A phenylalanine on one of the target's helices, with arginines and lysines for neighbors, marks the site this binder is built to cover. The target is a HEPN domain-containing protein from Gammaproteobacteria, and the binder is a helical minibinder of 92 residues.

Target sequence: MDSIEFLNFSKKIITLEPINEIDYRQVVSRSYYCAYHQVRIKADNLGIPVNAYKGGSHASLRQTLIELRPANRILKGIAFRLNNFHTLRVNADYKLDLVITEKTANESIQMCEKIINELNHA

Starting binder: SLTRAQLTEDLEDYVDIFEEFGAAAKKLKDPSDAATAISSYLTVFGGHIEKTLNELASRGGVDEKSEKLKARYEKAKKAIEKLHKEQAKLAQ

Every structure and binding effect here is a prediction, and none has been measured.

That phenylalanine is the target's F80, and Y41, V44, F45 and H48 on the binder's second helix gather around it. The binder's first helix lays Y14 and I17 against the target, while its acidic D10, D13 and E20 form salt bridges to a basic patch made of R69, R73 and K76. Each mutant is built on, and compared with, the current lead, meaning the best design so far.

Here's what D13V/E20H does to the starting binder: it sharply lowers predicted affinity. Binder D13 lies against target R73 and K76 and pairs with the lysine's charge, while binder E20 pairs with R73. The mutant has no reliable bound structure. Losing acids beside a basic patch is a plausible cause, though the two substitutions cannot be judged separately here.

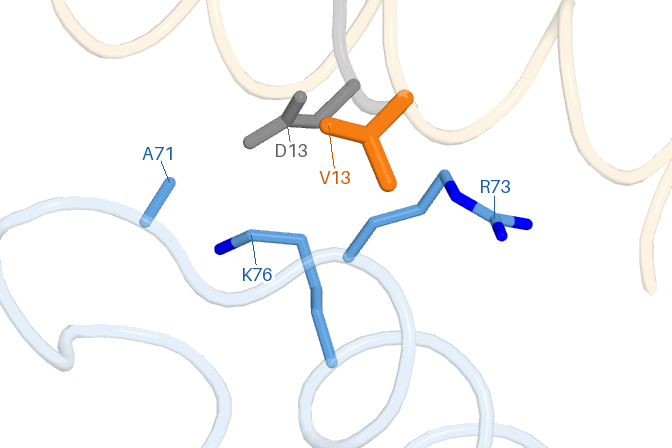
D13V is shown with the old side chain in gray, the new one in orange, and target A71, R73 and K76 in blue. Dashes in these pictures mark polar contacts in a single prediction; a bond that most other predictions lack is treated as absent in the text.

Once F21K is made, the modelled interaction with the target is undermined. Binder F21 only grazes target R81, and the lysine mutant cannot be placed with confidence. A positive charge so near an arginine is probably repelled.

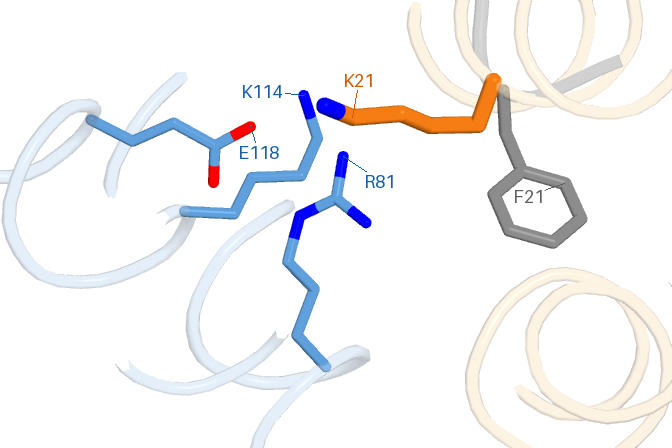
F21K is overlaid on the current lead's pose, near target R81, K114 and E118.

Relative to the current lead, D13Y makes the design a poorer binder in the prediction. How it would sit on the target is uncertain, but tyrosine cannot replace the aspartate's salt bridge to target K76, and its ring may be hard to fit beside R73.

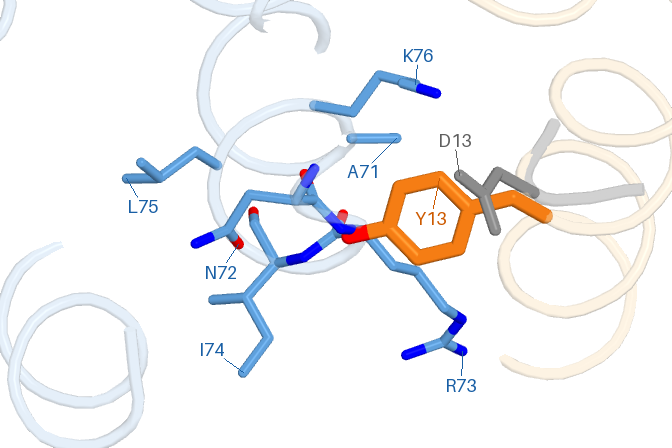
D13Y is laid onto the current lead's pose, alongside the target stretch from A71 to K76.

With E20W, affinity for the target is expected to fall steeply. The glutamate's salt bridge to target R73 is given up for a bulky, neutral ring, and no convincing complex emerges. This suggests that charge pairing matters more here than added surface.

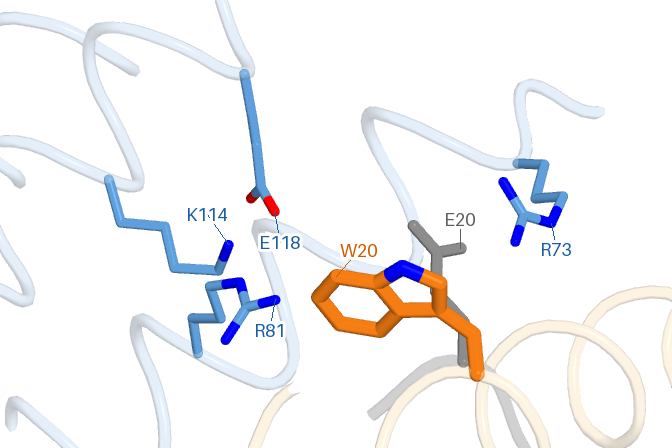
E20W is superimposed on the current lead's pose, with target R73, R81, K114 and E118.

As long as F21L/D33T is included, the binder is predicted to outbind the current lead by a wide margin. Binder L21 settles against target R81, which the phenylalanine only brushed. On the second helix, D33 holds a negative charge close to target E107, whereas T33 rests against that glutamate and hydrogen-bonds to it. The binder's loop gains contacts too: the K29 backbone hydrogen-bonds to E107, and D30 lies against target K103 and hydrogen-bonds to T104. Better packing and relief of repulsion may both contribute, but neither substitution is tested alone. Both are carried forward in the new lead.

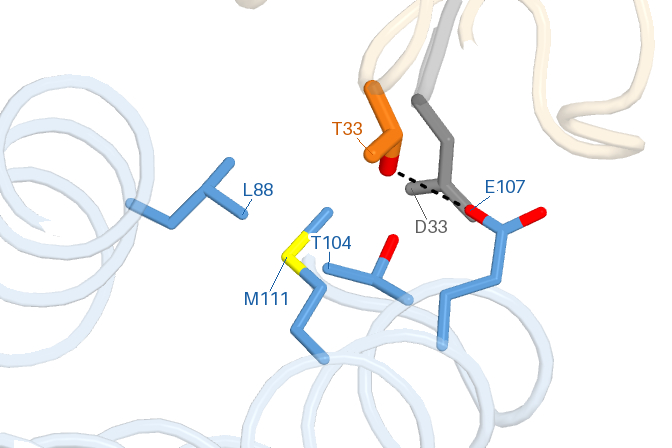
D33T is shown with the old binder laid onto the new pose, among target L88, T104, E107 and M111.

Here's what D13E does to this new lead: it greatly reduces computed affinity. Glutamate keeps the charge that pairs with target K76 and adds just one methylene, yet the mutant finds no dependable binding position. The fit against R73 and K76 seems to depend on length as well as charge.

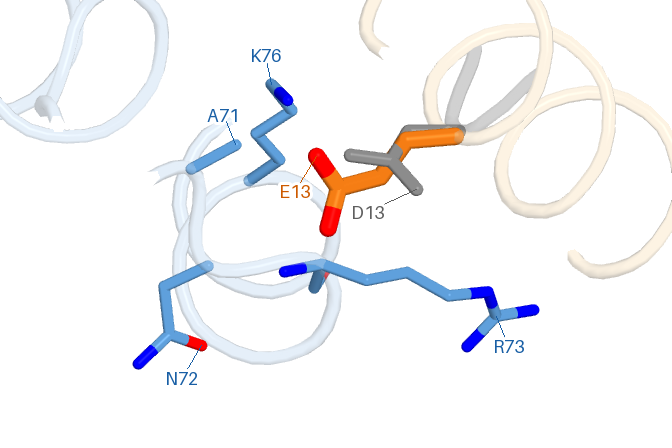
D13E is overlaid on the current lead's pose, beside target A71, N72, R73 and K76.

Once I17V is made, the predicted interaction is badly weakened. Binder I17 nestles against target R73, K76 and G77. Glycine has no side chain, so it leaves room that isoleucine may fill better than the shorter valine. That remains an inference, since the mutant's placement is unresolved.

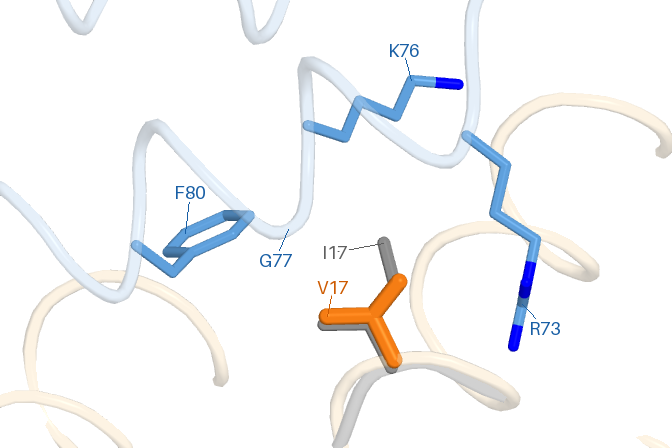
I17V is seen with target R73, K76, G77 and F80.

Compared with the current lead, L2H gives a poorer predicted binder. Near the binder's amino terminus, L2 leans on target R69. Histidine keeps that contact and adds hydrogen bonds to target E67 and R69, so the contacts do not explain the decline.

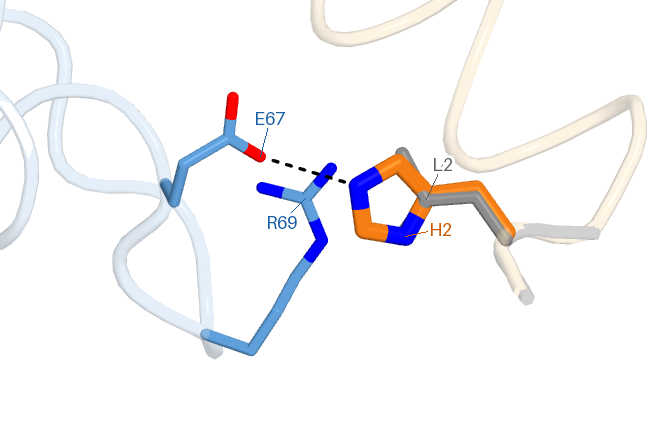
L2H appears next to target E67 and R69.

With V44M/F45L, modelled affinity drops a long way. Both of these second-helix positions touch target F80 in the current lead, and the mutant yields no trustworthy complex. Methionine and leucine are still hydrophobic, which points to a problem of shape, although either substitution or the combination could be responsible.

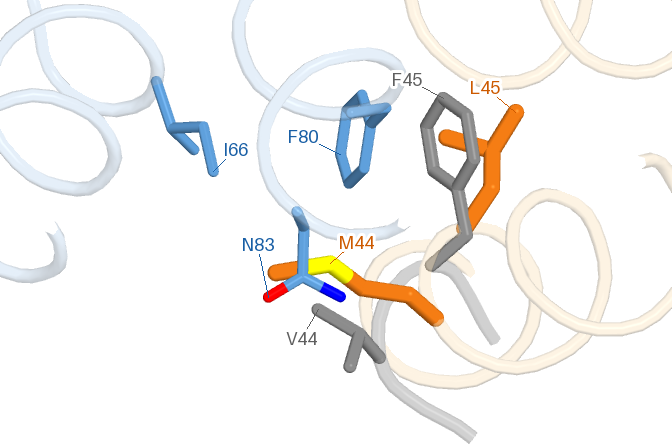
V44M/F45L is drawn with target I66, F80 and N83.

As long as I17M/D30N is present, the binder is expected to fall far short of the current lead. Methionine replaces the branched side chain over target G77 with a longer, flexible one. Asparagine removes the charge from a loop residue that contacts target K103, T104 and E107. With two sites altered and no clear bound arrangement, the loss cannot be assigned to either.

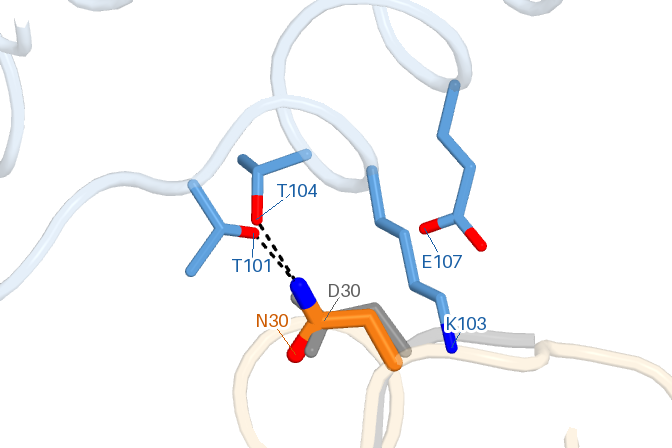
D30N is shown among target T101, K103, T104 and E107.

Here's what L28T does to the binder: it leaves predicted affinity about where it is. In the binder's loop, L28 makes only glancing contact with target E107. Threonine sits more closely against it, and binder D30 gains packing with target T104. These small adjustments bring no clear advantage, so the lead keeps L28.

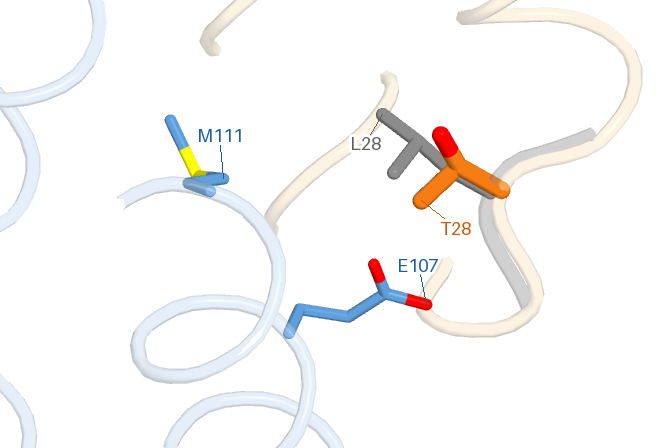
L28T is pictured with target E107 and M111.

Once A24E is made, the computed interaction with the target is strengthened. A24, on the binder's first helix, has no lasting contact with the target, while glutamate reaches R81 and forms a salt bridge. The likely benefit is that the helix's acidic face now extends to another basic partner. E24 joins the current lead.

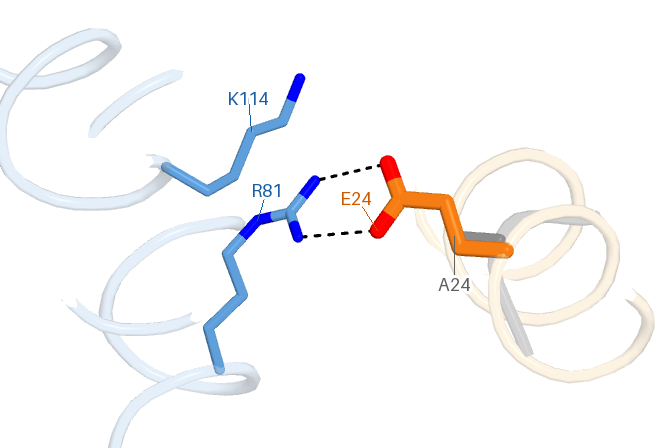
A24E is seen beside target R81 and K114.

Relative to the current lead, Y41F makes a roughly equivalent binder in the prediction. At this stage binder Y41 only skims target F80 and N84, and phenylalanine keeps a light touch on N84. The hydroxyl appears to add little in this setting, and the substitution is not kept.

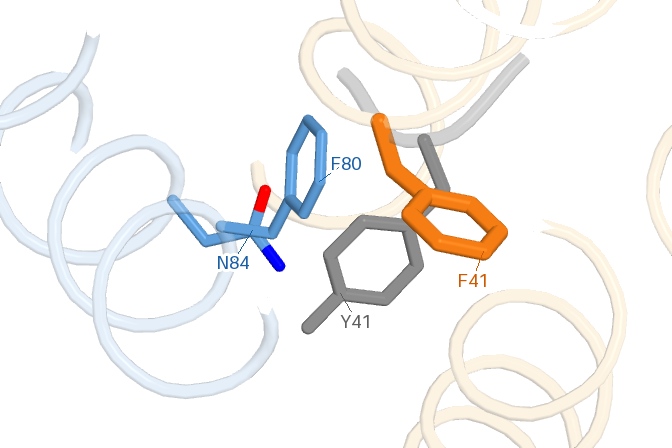
Y41F is drawn with target F80 and N84.

With E64P/K77R, affinity is expected to stay put. Both positions lie on the binder's third helix, and neither engages the target consistently before or after the change, which probably explains the neutral result. The lead is unchanged.

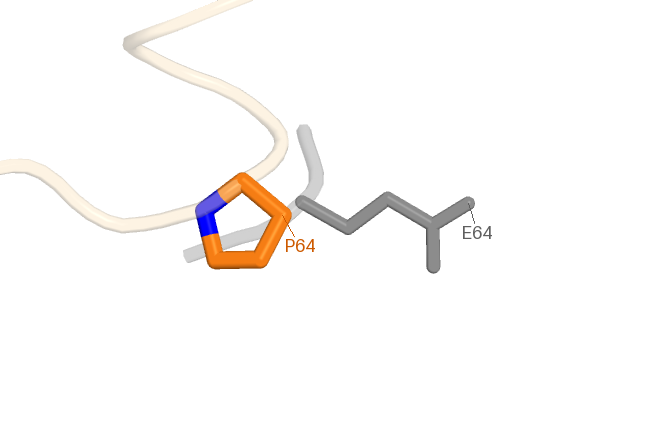
E64P is shown with no target residue near enough to be drawn.

As long as it carries Y14L, the binder is predicted to underperform the current lead. The ring of binder Y14 spans target I66, K76 and F80. Leucine still meets K76 and F80 but loses I66, suggesting that this first-helix position benefits from the reach of the larger side chain.

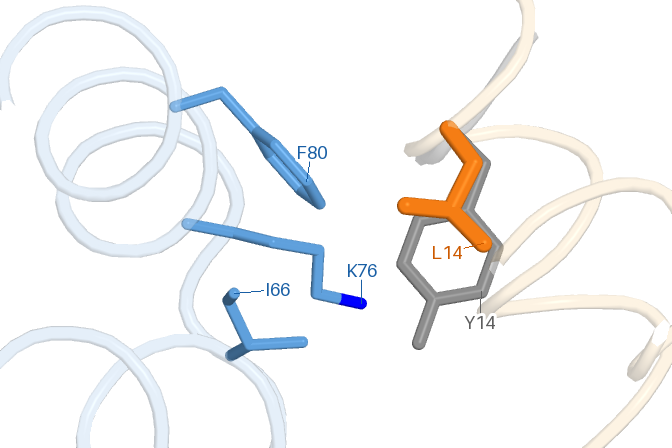
Y14L appears with target I66, K76 and F80.

Here's what F45V does to this binder: it raises predicted affinity substantially. Valine still contacts target F80, and binder I17 and V44 now pack against that ring too. The gain comes despite the loss of hydrogen bonds from binder T33 to target E107 and from binder S40 to target N83. A compact side chain at position 45 may let both helices close in around F80. The earlier leucine is larger than valine and comes paired with V44M, so it does not contradict this reading. V45 is carried forward.

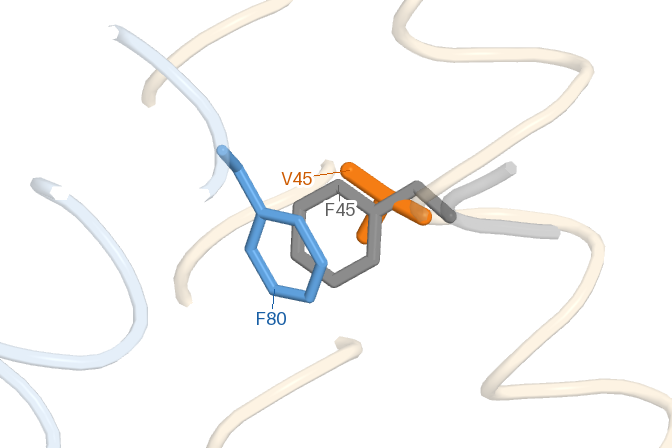
F45V is shown next to target F80.

Once D30Y is made, the modelled interaction is severely undermined. Binder D30 rests on target K103, hydrogen-bonds to T104 and makes a backbone hydrogen bond with E107, whereas tyrosine holds no stable contact. Farther away, binder Y14 loses target I66, and binder E20 loses its salt bridge to R81. Binder D16 gains contact with target R73, and E20 is no longer near the like charge of target E118, but these do not compensate. The small polar residue in the loop may help position the whole binder.

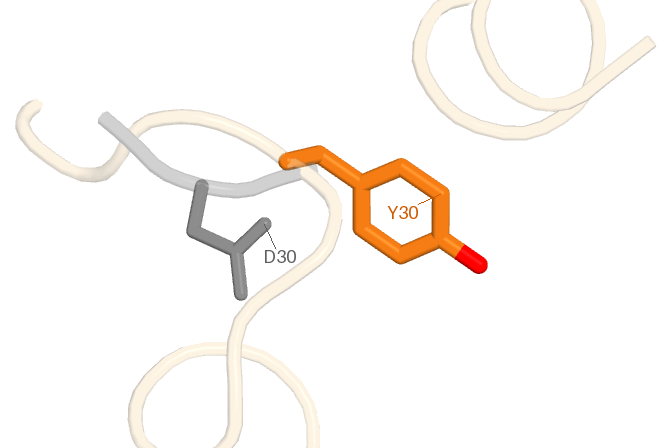
D30Y is shown with the old binder laid onto the new pose and no target residue close enough to draw.

The best design overall is F21L/A24E/D33T/F45V. It is predicted to bind far better than the starting binder, and its interface is modelled with confidence.

Final binder: SLTRAQLTEDLEDYVDIFEELGAEAKKLKDPSTAATAISSYLTVVGGHIEKTLNELASRGGVDEKSEKLKARYEKAKKAIEKLHKEQAKLAQ

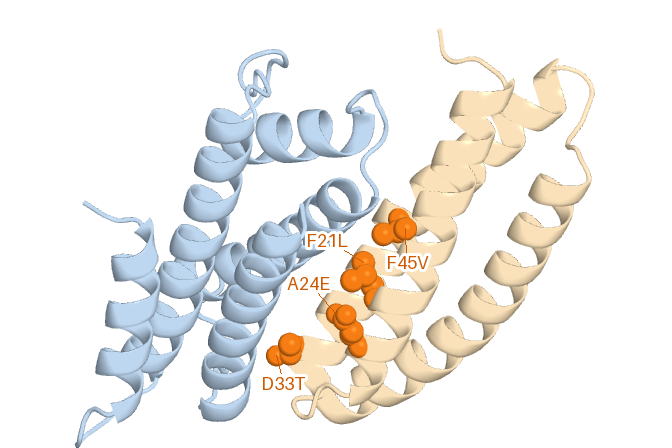
The whole final complex has the target in pale blue and the binder in pale orange, with side chains that differ from the start as orange spheres.

The predictions favor a binder that surrounds the target's F80 with closely fitted side chains: Y14 and I17 from the first helix, and V44, V45 and H48 from the second. Size matters position by position. Tyrosine does better than leucine at 14 and isoleucine better than valine at 17, yet valine does much better than phenylalanine at 45.

Beside that core, they favor acidic binder residues at 10, 13, 20 and 24, facing target R69, R73, K76, R81 and K114. Position 13 prefers aspartate even to glutamate, and the best design has a neutral leucine at 21 against R81. Near the target's acidic E107, small polar residues suit the binder, with D30 anchoring the loop and an uncharged threonine at 33.

The changes to avoid, by these predictions, are removing the acids at binder positions 13 and 20, placing a positive charge beside target R81, and putting bulky rings at binder positions 13, 20 or 30.